Engineer: What does the binder cover on this target, a carbon-nitrogen hydrolase family protein from Alphaproteobacteria?

Analyst: It covers a mostly helical surface: two helical stretches, with a little strand at the edge. The surface mixes greasy patches with charged and polar side chains, so a binder has to satisfy both.

Engineer: These are the starting sequences, each numbered from its first residue.

Target: MSSFTAACVQLTSTGNVQENLSTATSLIREAAKAGADFIATPEVTNMLEPNKVEARAKAQLQEEDITLKAFRSLAEETGKWILAGSLVIKKPDDDRLANRSFLIRPDGQIGAQYDKIHMFDVELDNGEAHKESRAYAPGDAAHLVETSWGTVGMSVCYDVRFAHLYQKLALAGAGVFTVPAAFTATTGQAHWHILLRARAIENGAFVIAPAQCGQHTEKRRTYGHSLIIDPWGKILAEAGEEPGFITAKIDMADIARRRQQIPNLKNIRDFTVQAPESVANAAE

Starting binder, an 88-residue minibinder: MAELELVENSEKKSIYDGRYRDEDGREEDVTVIIIRVRNTKGEIAYTIFFYRRDGSFLGVAFVDGEEFDLLEVAEKVLKKVFRRRRRR

In silico complex, binder last:
Amino acid sequence: MSSFTAACVQLTSTGNVQENLSTATSLIREAAKAGADFIATPEVTNMLEPNKVEARAKAQLQEEDITLKAFRSLAEETGKWILAGSLVIKKPDDDRLANRSFLIRPDGQIGAQYDKIHMFDVELDNGEAHKESRAYAPGDAAHLVETSWGTVGMSVCYDVRFAHLYQKLALAGAGVFTVPAAFTATTGQAHWHILLRARAIENGAFVIAPAQCGQHTEKRRTYGHSLIIDPWGKILAEAGEEPGFITAKIDMADIARRRQQIPNLKNIRDFTVQAPESVANAAE
Amino acid sequence: MAELELVENSEKKSIYDGRYRDEDGREEDVTVIIIRVRNTKGEIAYTIFFYRRDGSFLGVAFVDGEEFDLLEVAEKVLKKVFRRRRRR
Repeated sequence: MSSFTAACVQLTSTGNVQENLSTATSLIREAAKAGADFIATPEVTNMLEPNKVEARAKAQLQEEDITLKAFRSLAEETGKWILAGSLVIKKPDDDRLANRSFLIRPDGQIGAQYDKIHMFDVELDNGEAHKESRAYAPGDAAHLVETSWGTVGMSVCYDVRFAHLYQKLALAGAGVFTVPAAFTATTGQAHWHILLRARAIENGAFVIAPAQCGQHTEKRRTYGHSLIIDPWGKILAEAGEEPGFITAKIDMADIARRRQQIPNLKNIRDFTVQAPESVANAAE
Repeated sequence: MAELELVENSEKKSIYDGRYRDEDGREEDVTVIIIRVRNTKGEIAYTIFFYRRDGSFLGVAFVDGEEFDLLEVAEKVLKKVFRRRRRR
């Protein structure tokens, strides 16, 4: 009841949907055989395709998506929870795609789906640029999933930089955050560990962060280092830079214990920011 | 009953075309795609996709290890798929 084994599957997804699916299902099945109860795959598990014309051509509507269908079947076969960290999904009424996370119950039904809210629109000093909002429509709602162990709050990759999302999820009852990612190698080295540990510490919650890794195309490299983190910010398991999986035992009783020690969620206060004194003389 | 003919074969992928005949004698033309990967222990894992000839997805099976009977797997998957089309 209070404990389960989580697994993060680490992948190097390509533009080939069937190959990505086959690799992901092989690792999910290995993790299940190793005793995992909750198995999470990274952001864009089904396809990492920088060319948006090619991505749109390969993406499927949710009802037709072969990766989702296969993961639902696999959850039912293994009796395990499966997070499709996110899948690239065609939308029926929008030229933009969805970066959509699915948490699948052991009976194969979708427990919740979450469209990534925060779009990765950045330009780095090394000239690397990303414009996720050009190809993907942002979500407008956060989602929770009830499990027999407790409540899971869903997020995707870049969302991790937006602390208020995780506080909202925790206040709504989440004790576990999922953070599937395709984090760039450059910012991953600088920010990945710090951000994820902070979100766990701030909210007294576990973090399950399955990551893409390695060289996906000539110009696209991701960080890897999938992480499982406890409510005290301790790293319970960490992957390297290669495909594979990691596991860790999650004891949900730790949430209440750590939240009692540092009860941030109960101590939140409303406040205002006062303008500098020079601003007040004209408008008052 | 499934009858399958190999139409493409490589180290990573095999494609079969064929026909499935259900318990009522109804026939359906199918395509089966097998993709092979090696797991972390070096063992072969198979993902076996089932489509109608028109390309619509029917189902998927997963097999670990070195041996399986494709016709037995196909019968299991397709029997389940086409039983849902007709209640018993």

How does the starting design sit on that surface?

Analyst: Three binder strands and their loops do the work. Ile35, Val37, Thr47, Phe49 and Tyr51 face the target's first helical stretch, around Gln18 to Thr25. Asn39 and Thr40 meet target Glu30. Phe57 and Val60 reach the second stretch, at Ile66, Lys69 and Ala70. Phe62 bridges the two, and Asp64 pairs with target Arg29 and Lys33. The structures and the verdicts on binding all come from computation; none of them has been tested at the bench.

Engineer: The first trial is Val60Thr, on the binder's fifth strand. Val60 packs against target Ala70. What does the substitution do?

Analyst: It is predicted to destabilize the complex by a large margin, so the starting design remains the current lead. The model no longer places the binder reliably, which leaves no contacts to read for Thr60. Threonine is close to valine in size but brings a polar hydroxyl, which probably suits the greasy contact with Ala70 less well.

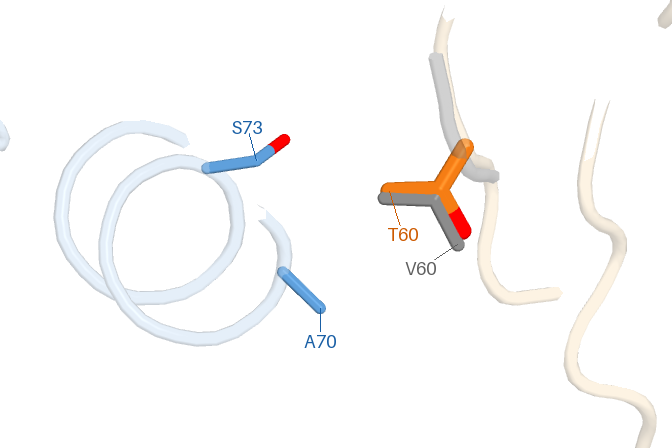
Val60Thr on the binder, with the old side chain gray, the new one orange, and target Ala70 and Ser73 blue. In every panel, a dashed line is a polar contact in that particular model; the text counts only contacts that most of the models share.

Engineer: Now Asp64Tyr, further along the same strand. Asp64 forms salt bridges with target Arg29 and Lys33 and also lies against Arg29. How does tyrosine fare?

Analyst: Computed binding goes down sharply, and the current lead is unchanged. Here too the predicted complex has no dependable arrangement, so Tyr64 has no contacts worth describing. The likely problem is charge: tyrosine cannot replace the negative group that faces two positive target residues.

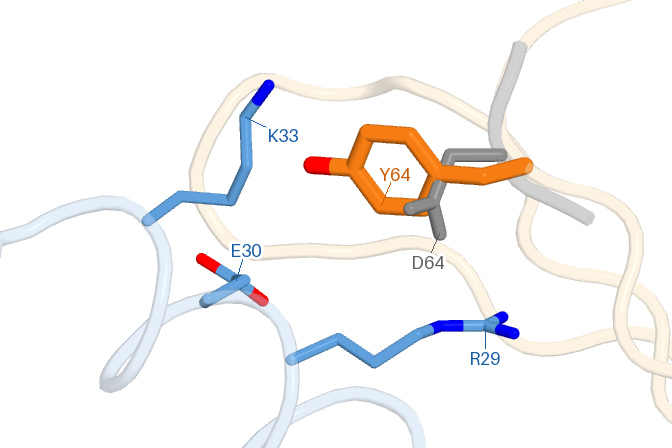
Asp64Tyr on the binder, with target Arg29, Glu30 and Lys33.

Engineer: Next is Asn39Lys, on the third strand. Asn39 packs against target Glu30. Does a positive charge there help?

Analyst: No, it is predicted to impair binding severely, and the current lead stays in place. Lys39 does form a salt bridge with Glu30 and a hydrogen bond with target Ser26, and binder Lys12 gains a salt bridge with target Glu19. But neighbouring Thr40 loses its hydrogen bonds to Glu30, including the one from its backbone, and Ile35 no longer packs on target Ser22. Perhaps the new charge pairs do not repay those losses.

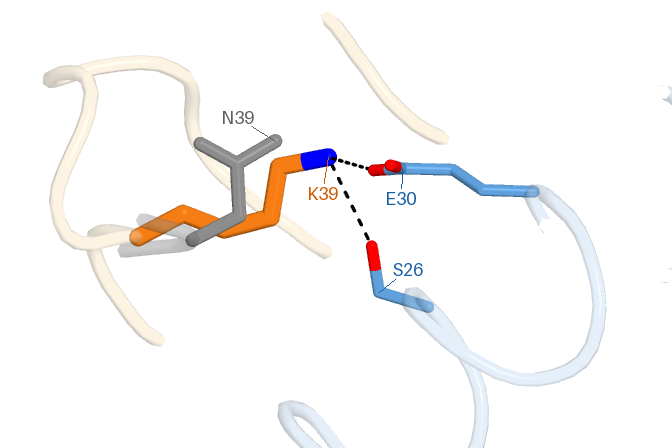
Asn39Lys on the binder, with target Ser26 and Glu30.

Engineer: Consider Phe62Met, on the fifth strand. Phe62 packs against Thr25, Arg29, Ala70 and Leu74 of the target. What happens with a flexible, nonaromatic side chain?

Analyst: Predicted affinity barely moves, so the substitution is not carried forward. Met62 still packs on Thr25, Arg29 and Leu74 but drops Ala70. Elsewhere, Ile35 gains packing on target Glu19 while Thr47 loses its hydrogen bond to Thr25. Methionine is also large and hydrophobic, which may be why it stands in for phenylalanine at little cost.

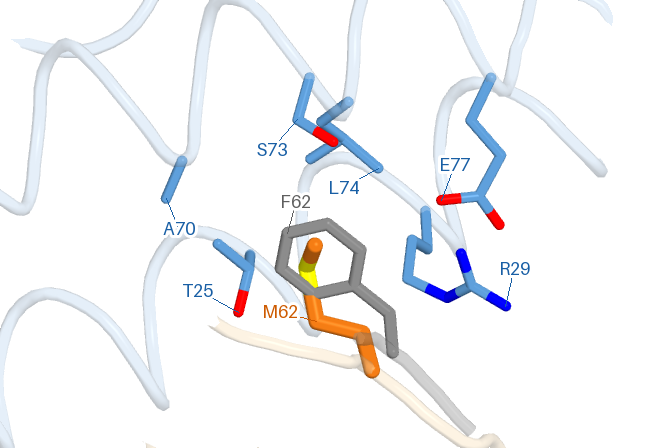
Phe62Met on the binder, with target Thr25, Arg29, Ala70, Ser73, Leu74 and Glu77.

Engineer: Back to position 39, this time with Asn39Tyr. The asparagine in the current lead still rests against target Glu30. Does a large aromatic side chain work better than lysine did?

Analyst: Predicted affinity falls heavily again, and asparagine stays. Tyr39 keeps the packing on Glu30 and adds packing on Ser26, so the listed contacts do not explain the drop. The extra bulk may be hard to accommodate, but that is only a guess.

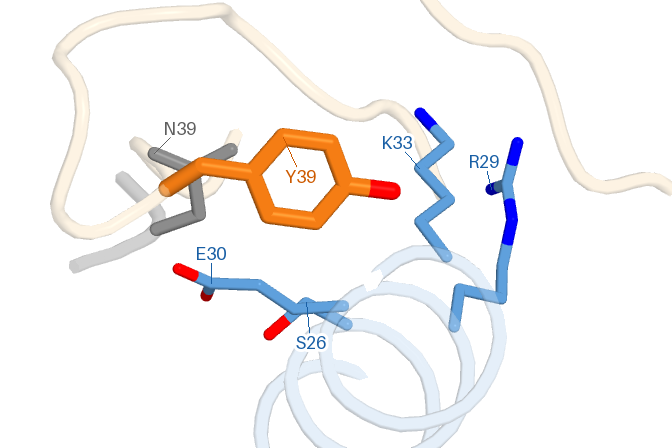
Asn39Tyr on the binder, with target Ser26, Arg29, Glu30 and Lys33.

Engineer: Then Phe49Pro, on the fourth strand. Phe49 packs against target Leu21. What does proline do in its place?

Analyst: It is predicted to destabilize the complex greatly, and the current lead holds. The model finds no trustworthy placement, so nothing can be said about what Pro49 touches. Proline removes the aromatic ring and also lacks the backbone hydrogen that strands use for pairing, so both the contact and the strand may suffer.

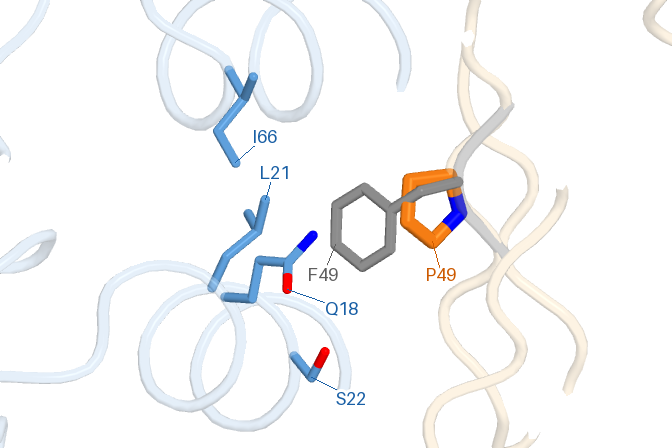
Phe49Pro on the binder, with target Gln18, Leu21, Ser22 and Ile66.

Engineer: What about Val37Phe, on the third strand? Val37 packs against target Ser22 and Thr23.

Analyst: Computed binding goes down by a wide margin, and valine is retained. The predicted pose is again too uncertain to assign contacts to Phe37. Phenylalanine is much larger than valine, so it may simply be too big for a place lined by small target side chains.

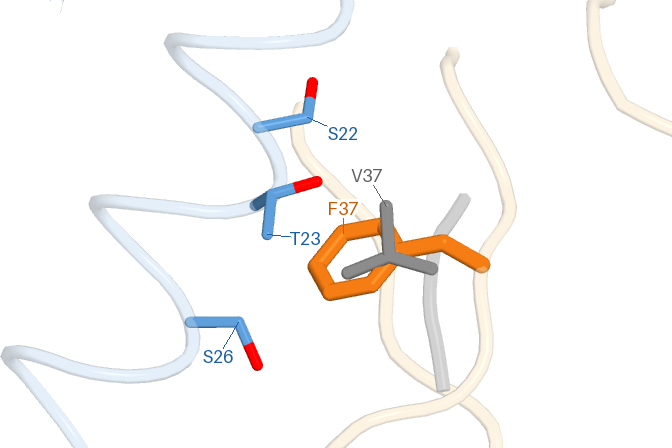
Val37Phe on the binder, with target Ser22, Thr23 and Ser26.

Engineer: Phe57Glu moves to a loop. Phe57 packs on Ile66 and Lys69 of the target, and glutamate could pair with that lysine. Is the exchange worthwhile?

Analyst: It is predicted to impair binding strongly, so the current lead does not change. Glu57 does form the salt bridge with Lys69 and still touches Ile66. The charge pair probably does not make up for losing a large hydrophobic ring beside Ile66.

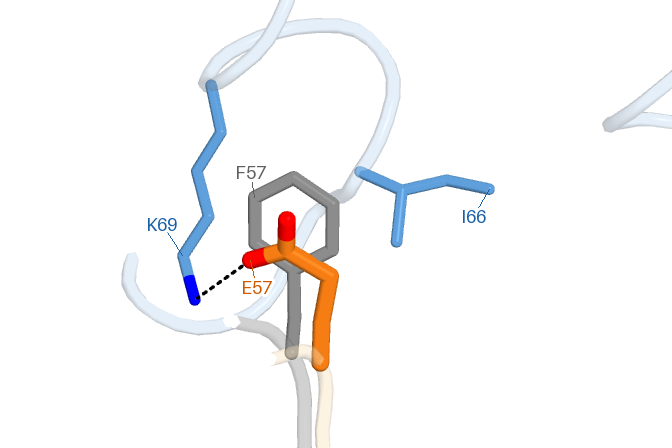
Phe57Glu on the binder, with target Ile66 and Lys69.

Engineer: Position 64 comes up again with Asp64Phe. The aspartate still holds its salt bridges to target Arg29 and Lys33, and packs on Arg29. Does phenylalanine differ from tyrosine here?

Analyst: Not in any useful way: the substitution is predicted to destabilize the complex badly, and aspartate stays in the current lead. Once more the model gives no reliable pose. Phenylalanine also lacks the negative charge, which fits the idea that Arg29 and Lys33 need an acidic partner.

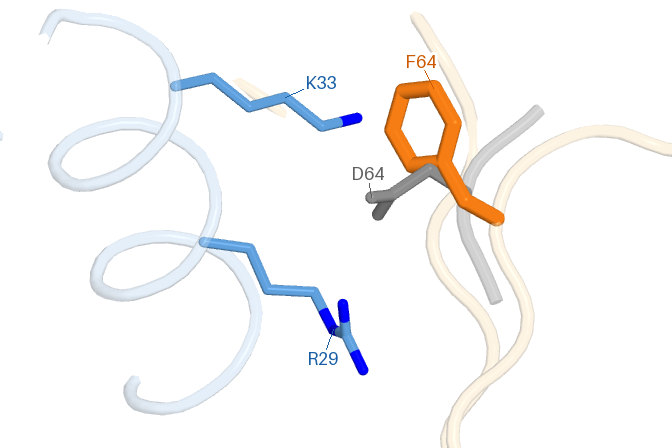
Asp64Phe on the binder, with target Arg29 and Lys33.

Engineer: Phe62Tyr keeps the ring and adds a hydroxyl. In the current lead, Phe62 packs on target Thr25, Arg29, Ala70 and Leu74. Does the added polarity matter?

Analyst: Predicted affinity stays about level, so phenylalanine is kept. Tyr62 packs on Thr25, Ser26 and Arg29 but leaves Ala70 and Leu74. Ile35 gains packing on Glu19, and Thr47 loses its hydrogen bond to Thr25, as with methionine. The ring's contacts with the first helical stretch may offset the lost greasy ones.

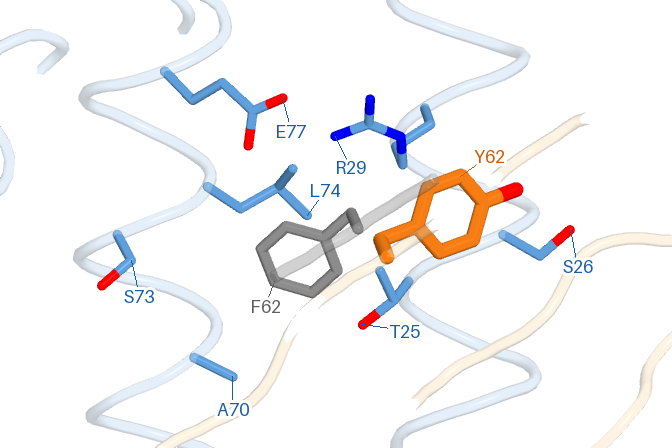
Phe62Tyr on the binder, with target Thr25, Ser26, Arg29, Ala70, Ser73, Leu74 and Glu77.

Engineer: Ala45Asn is on the fourth strand. Ala45 makes only marginal contact with target Ser26. What does a longer, polar side chain do?

Analyst: It is predicted to improve binding plainly, and the design with Asn45 becomes the current lead. Asn45 forms a hydrogen bond with Ser26. Val37 also gains packing on Ser26, and Asp64 on Lys33. A polar side chain that reaches a polar neighbour is the likeliest reason for the gain.

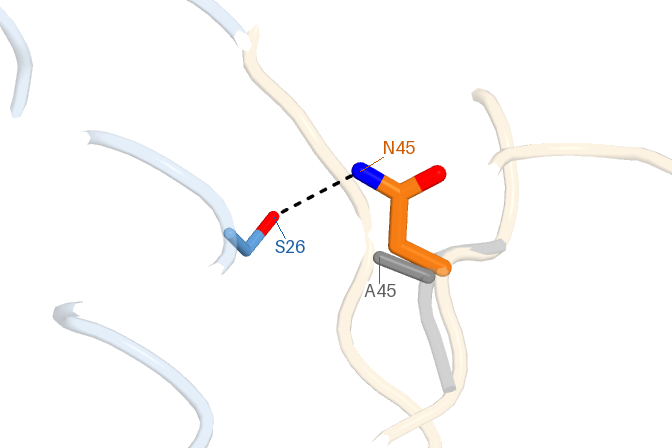
Ala45Asn on the binder, with target Ser26.

Engineer: With Asn45 in place, Phe57Ile returns to the loop. Phe57 packs on target Ile66 and Lys69. Can a smaller hydrophobic residue hold that spot?

Analyst: Apparently not: computed binding goes down steeply, and the Asn45 design remains the current lead. Ile57 still packs on both Ile66 and Lys69, while Asp64 loses its packing on Lys33. Since the direct contacts survive, they do not account for a drop this large. Isoleucine is smaller and has no ring, so it may fill the site less well.

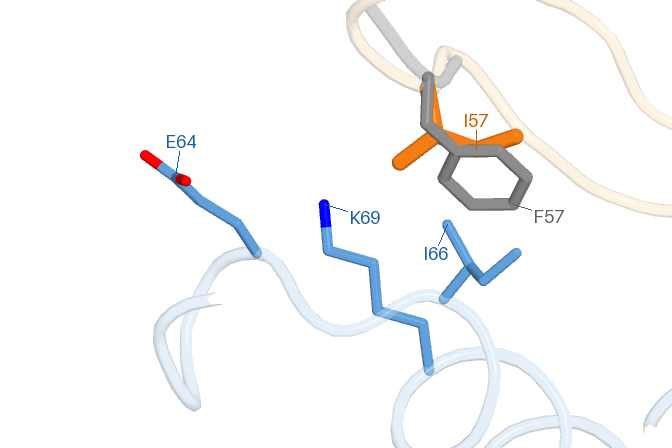
Phe57Ile on the binder, with target Glu64, Ile66 and Lys69.

Engineer: Now Phe49Tyr, on the fourth strand. In the current lead Phe49 packs on Gln18 and Leu21 of the target. Does a hydroxyl help there?

Analyst: It is predicted to impair binding by a large amount, and phenylalanine stays. On paper Tyr49 gains: it keeps the packing on Gln18 and Leu21, and its side chain hydrogen-bonds to the backbone of Gln18 and Ser22 and to the side chain of Ser22. The contacts therefore do not explain the result. One possibility is that burying the polar hydroxyl costs more than those bonds return.

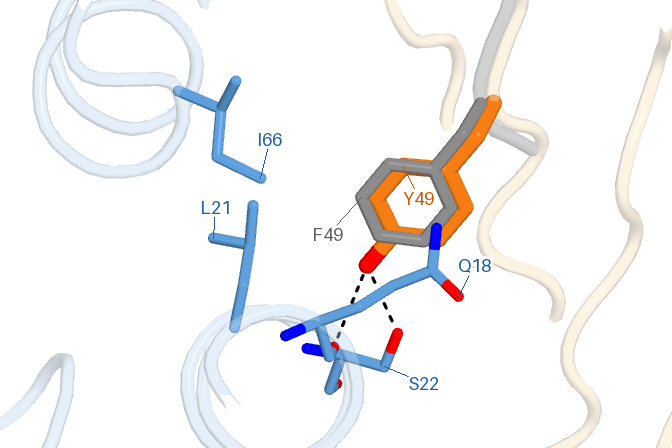
Phe49Tyr on the binder, with target Gln18, Leu21, Ser22 and Ile66.

Engineer: Phe62Trp is a third substitution at position 62. Phe62 now packs on target Thr25, Arg29 and Leu74. What does the larger ring system change?

Analyst: Predicted affinity rises clearly, and the design carrying both Asn45 and Trp62 is the new current lead. Trp62 packs on Thr25, Arg29, Ala70 and Leu74 and adds a hydrogen bond to Thr25. Ile35 gains packing on Glu19 and Thr40 on Phe245, while Asp64 keeps its salt bridges but loses its packing on Arg29 and Lys33. Tryptophan probably helps by joining a broad hydrophobic surface to a polar group that can bond with Thr25.

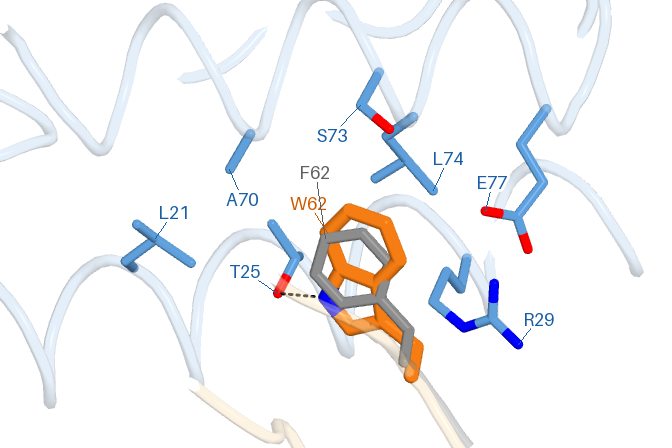
Phe62Trp on the binder, with target Leu21, Thr25, Arg29, Ala70, Ser73, Leu74 and Glu77.

Engineer: Arg53Lys is in a loop where the arginine has no steady contact with the target. Does it matter which basic residue sits there?

Analyst: Computed binding is essentially unchanged, so the current lead keeps Arg53. Lys53 has no steady target contact either. Swapping one positive residue for another away from the interface would be expected to do little.

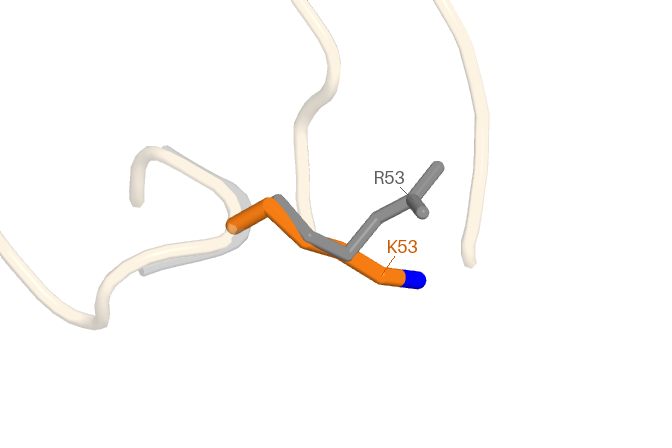
Arg53Lys on the binder, where no target residue is close enough to be drawn.

Engineer: Asp64Gln keeps a polar side chain but removes the charge. Asp64 holds salt bridges to target Arg29 and Lys33. Is polarity enough?

Analyst: It is predicted to destabilize the complex, plainly though less drastically than the aromatic substitutions at this position, and aspartate remains. Gln64 forms a hydrogen bond with Lys33 but has no contact with Arg29, and Thr40 loses its packing on Phe245. A neutral side chain probably cannot replace an acid between two positive residues.

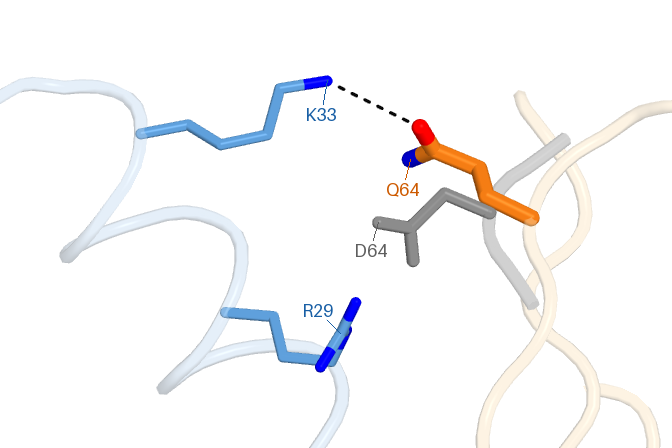
Asp64Gln on the binder, with target Arg29 and Lys33.

Engineer: Which design is best overall?

Analyst: The one with Ala45Asn and Phe62Trp together. It is predicted to bind far more strongly than the starting design, and its modelled interface is confident.

Final binder: MAELELVENSEKKSIYDGRYRDEDGREEDVTVIIIRVRNTKGEINYTIFFYRRDGSFLGVAWVDGEEFDLLEVAEKVLKKVFRRRRRR

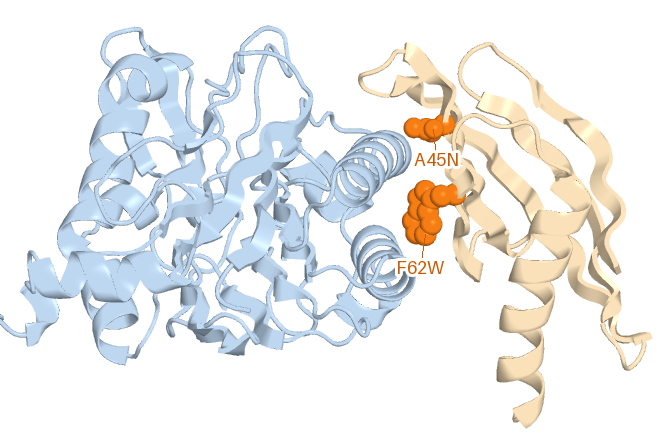
The whole final complex, target pale blue and binder pale orange, with the side chains that differ from the start as orange spheres.

Engineer: What does this target want from a binder?

Analyst: The predictions favor large hydrophobic side chains at the greasy contacts. Phe49 suits the area of target Gln18 and Leu21, where proline and even tyrosine are predicted to be costly. Phe57 suits Ile66 and Lys69, where neither a charged glutamate nor a smaller isoleucine holds up. Position 62 is more tolerant: phenylalanine, methionine and tyrosine come out about level, and tryptophan is favored.

Engineer: And the smaller or polar positions?

Analyst: Val37 and Val60 seem best left as compact hydrophobic residues, given the predicted losses with a bulky phenylalanine at 37 and a polar threonine at 60. Asn45 is favored beside Ser26, with its hydrogen bond the probable reason. Asn39 is best kept near Glu30, since both lysine and tyrosine are predicted to do badly, though the tyrosine result has no clear explanation in the contacts. Position 64 calls for an acid facing Arg29 and Lys33; every neutral replacement tried is predicted to weaken binding.

Engineer: What is the main thing to avoid?

Analyst: Judging a substitution only by the contacts it adds. Lys39, Glu57 and Tyr49 all gain polar or charged contacts, yet all are predicted to bind much less well. The predictions favor adding a polar contact where little was there before, as at position 45, or extending a hydrophobic one that is kept, as at position 62.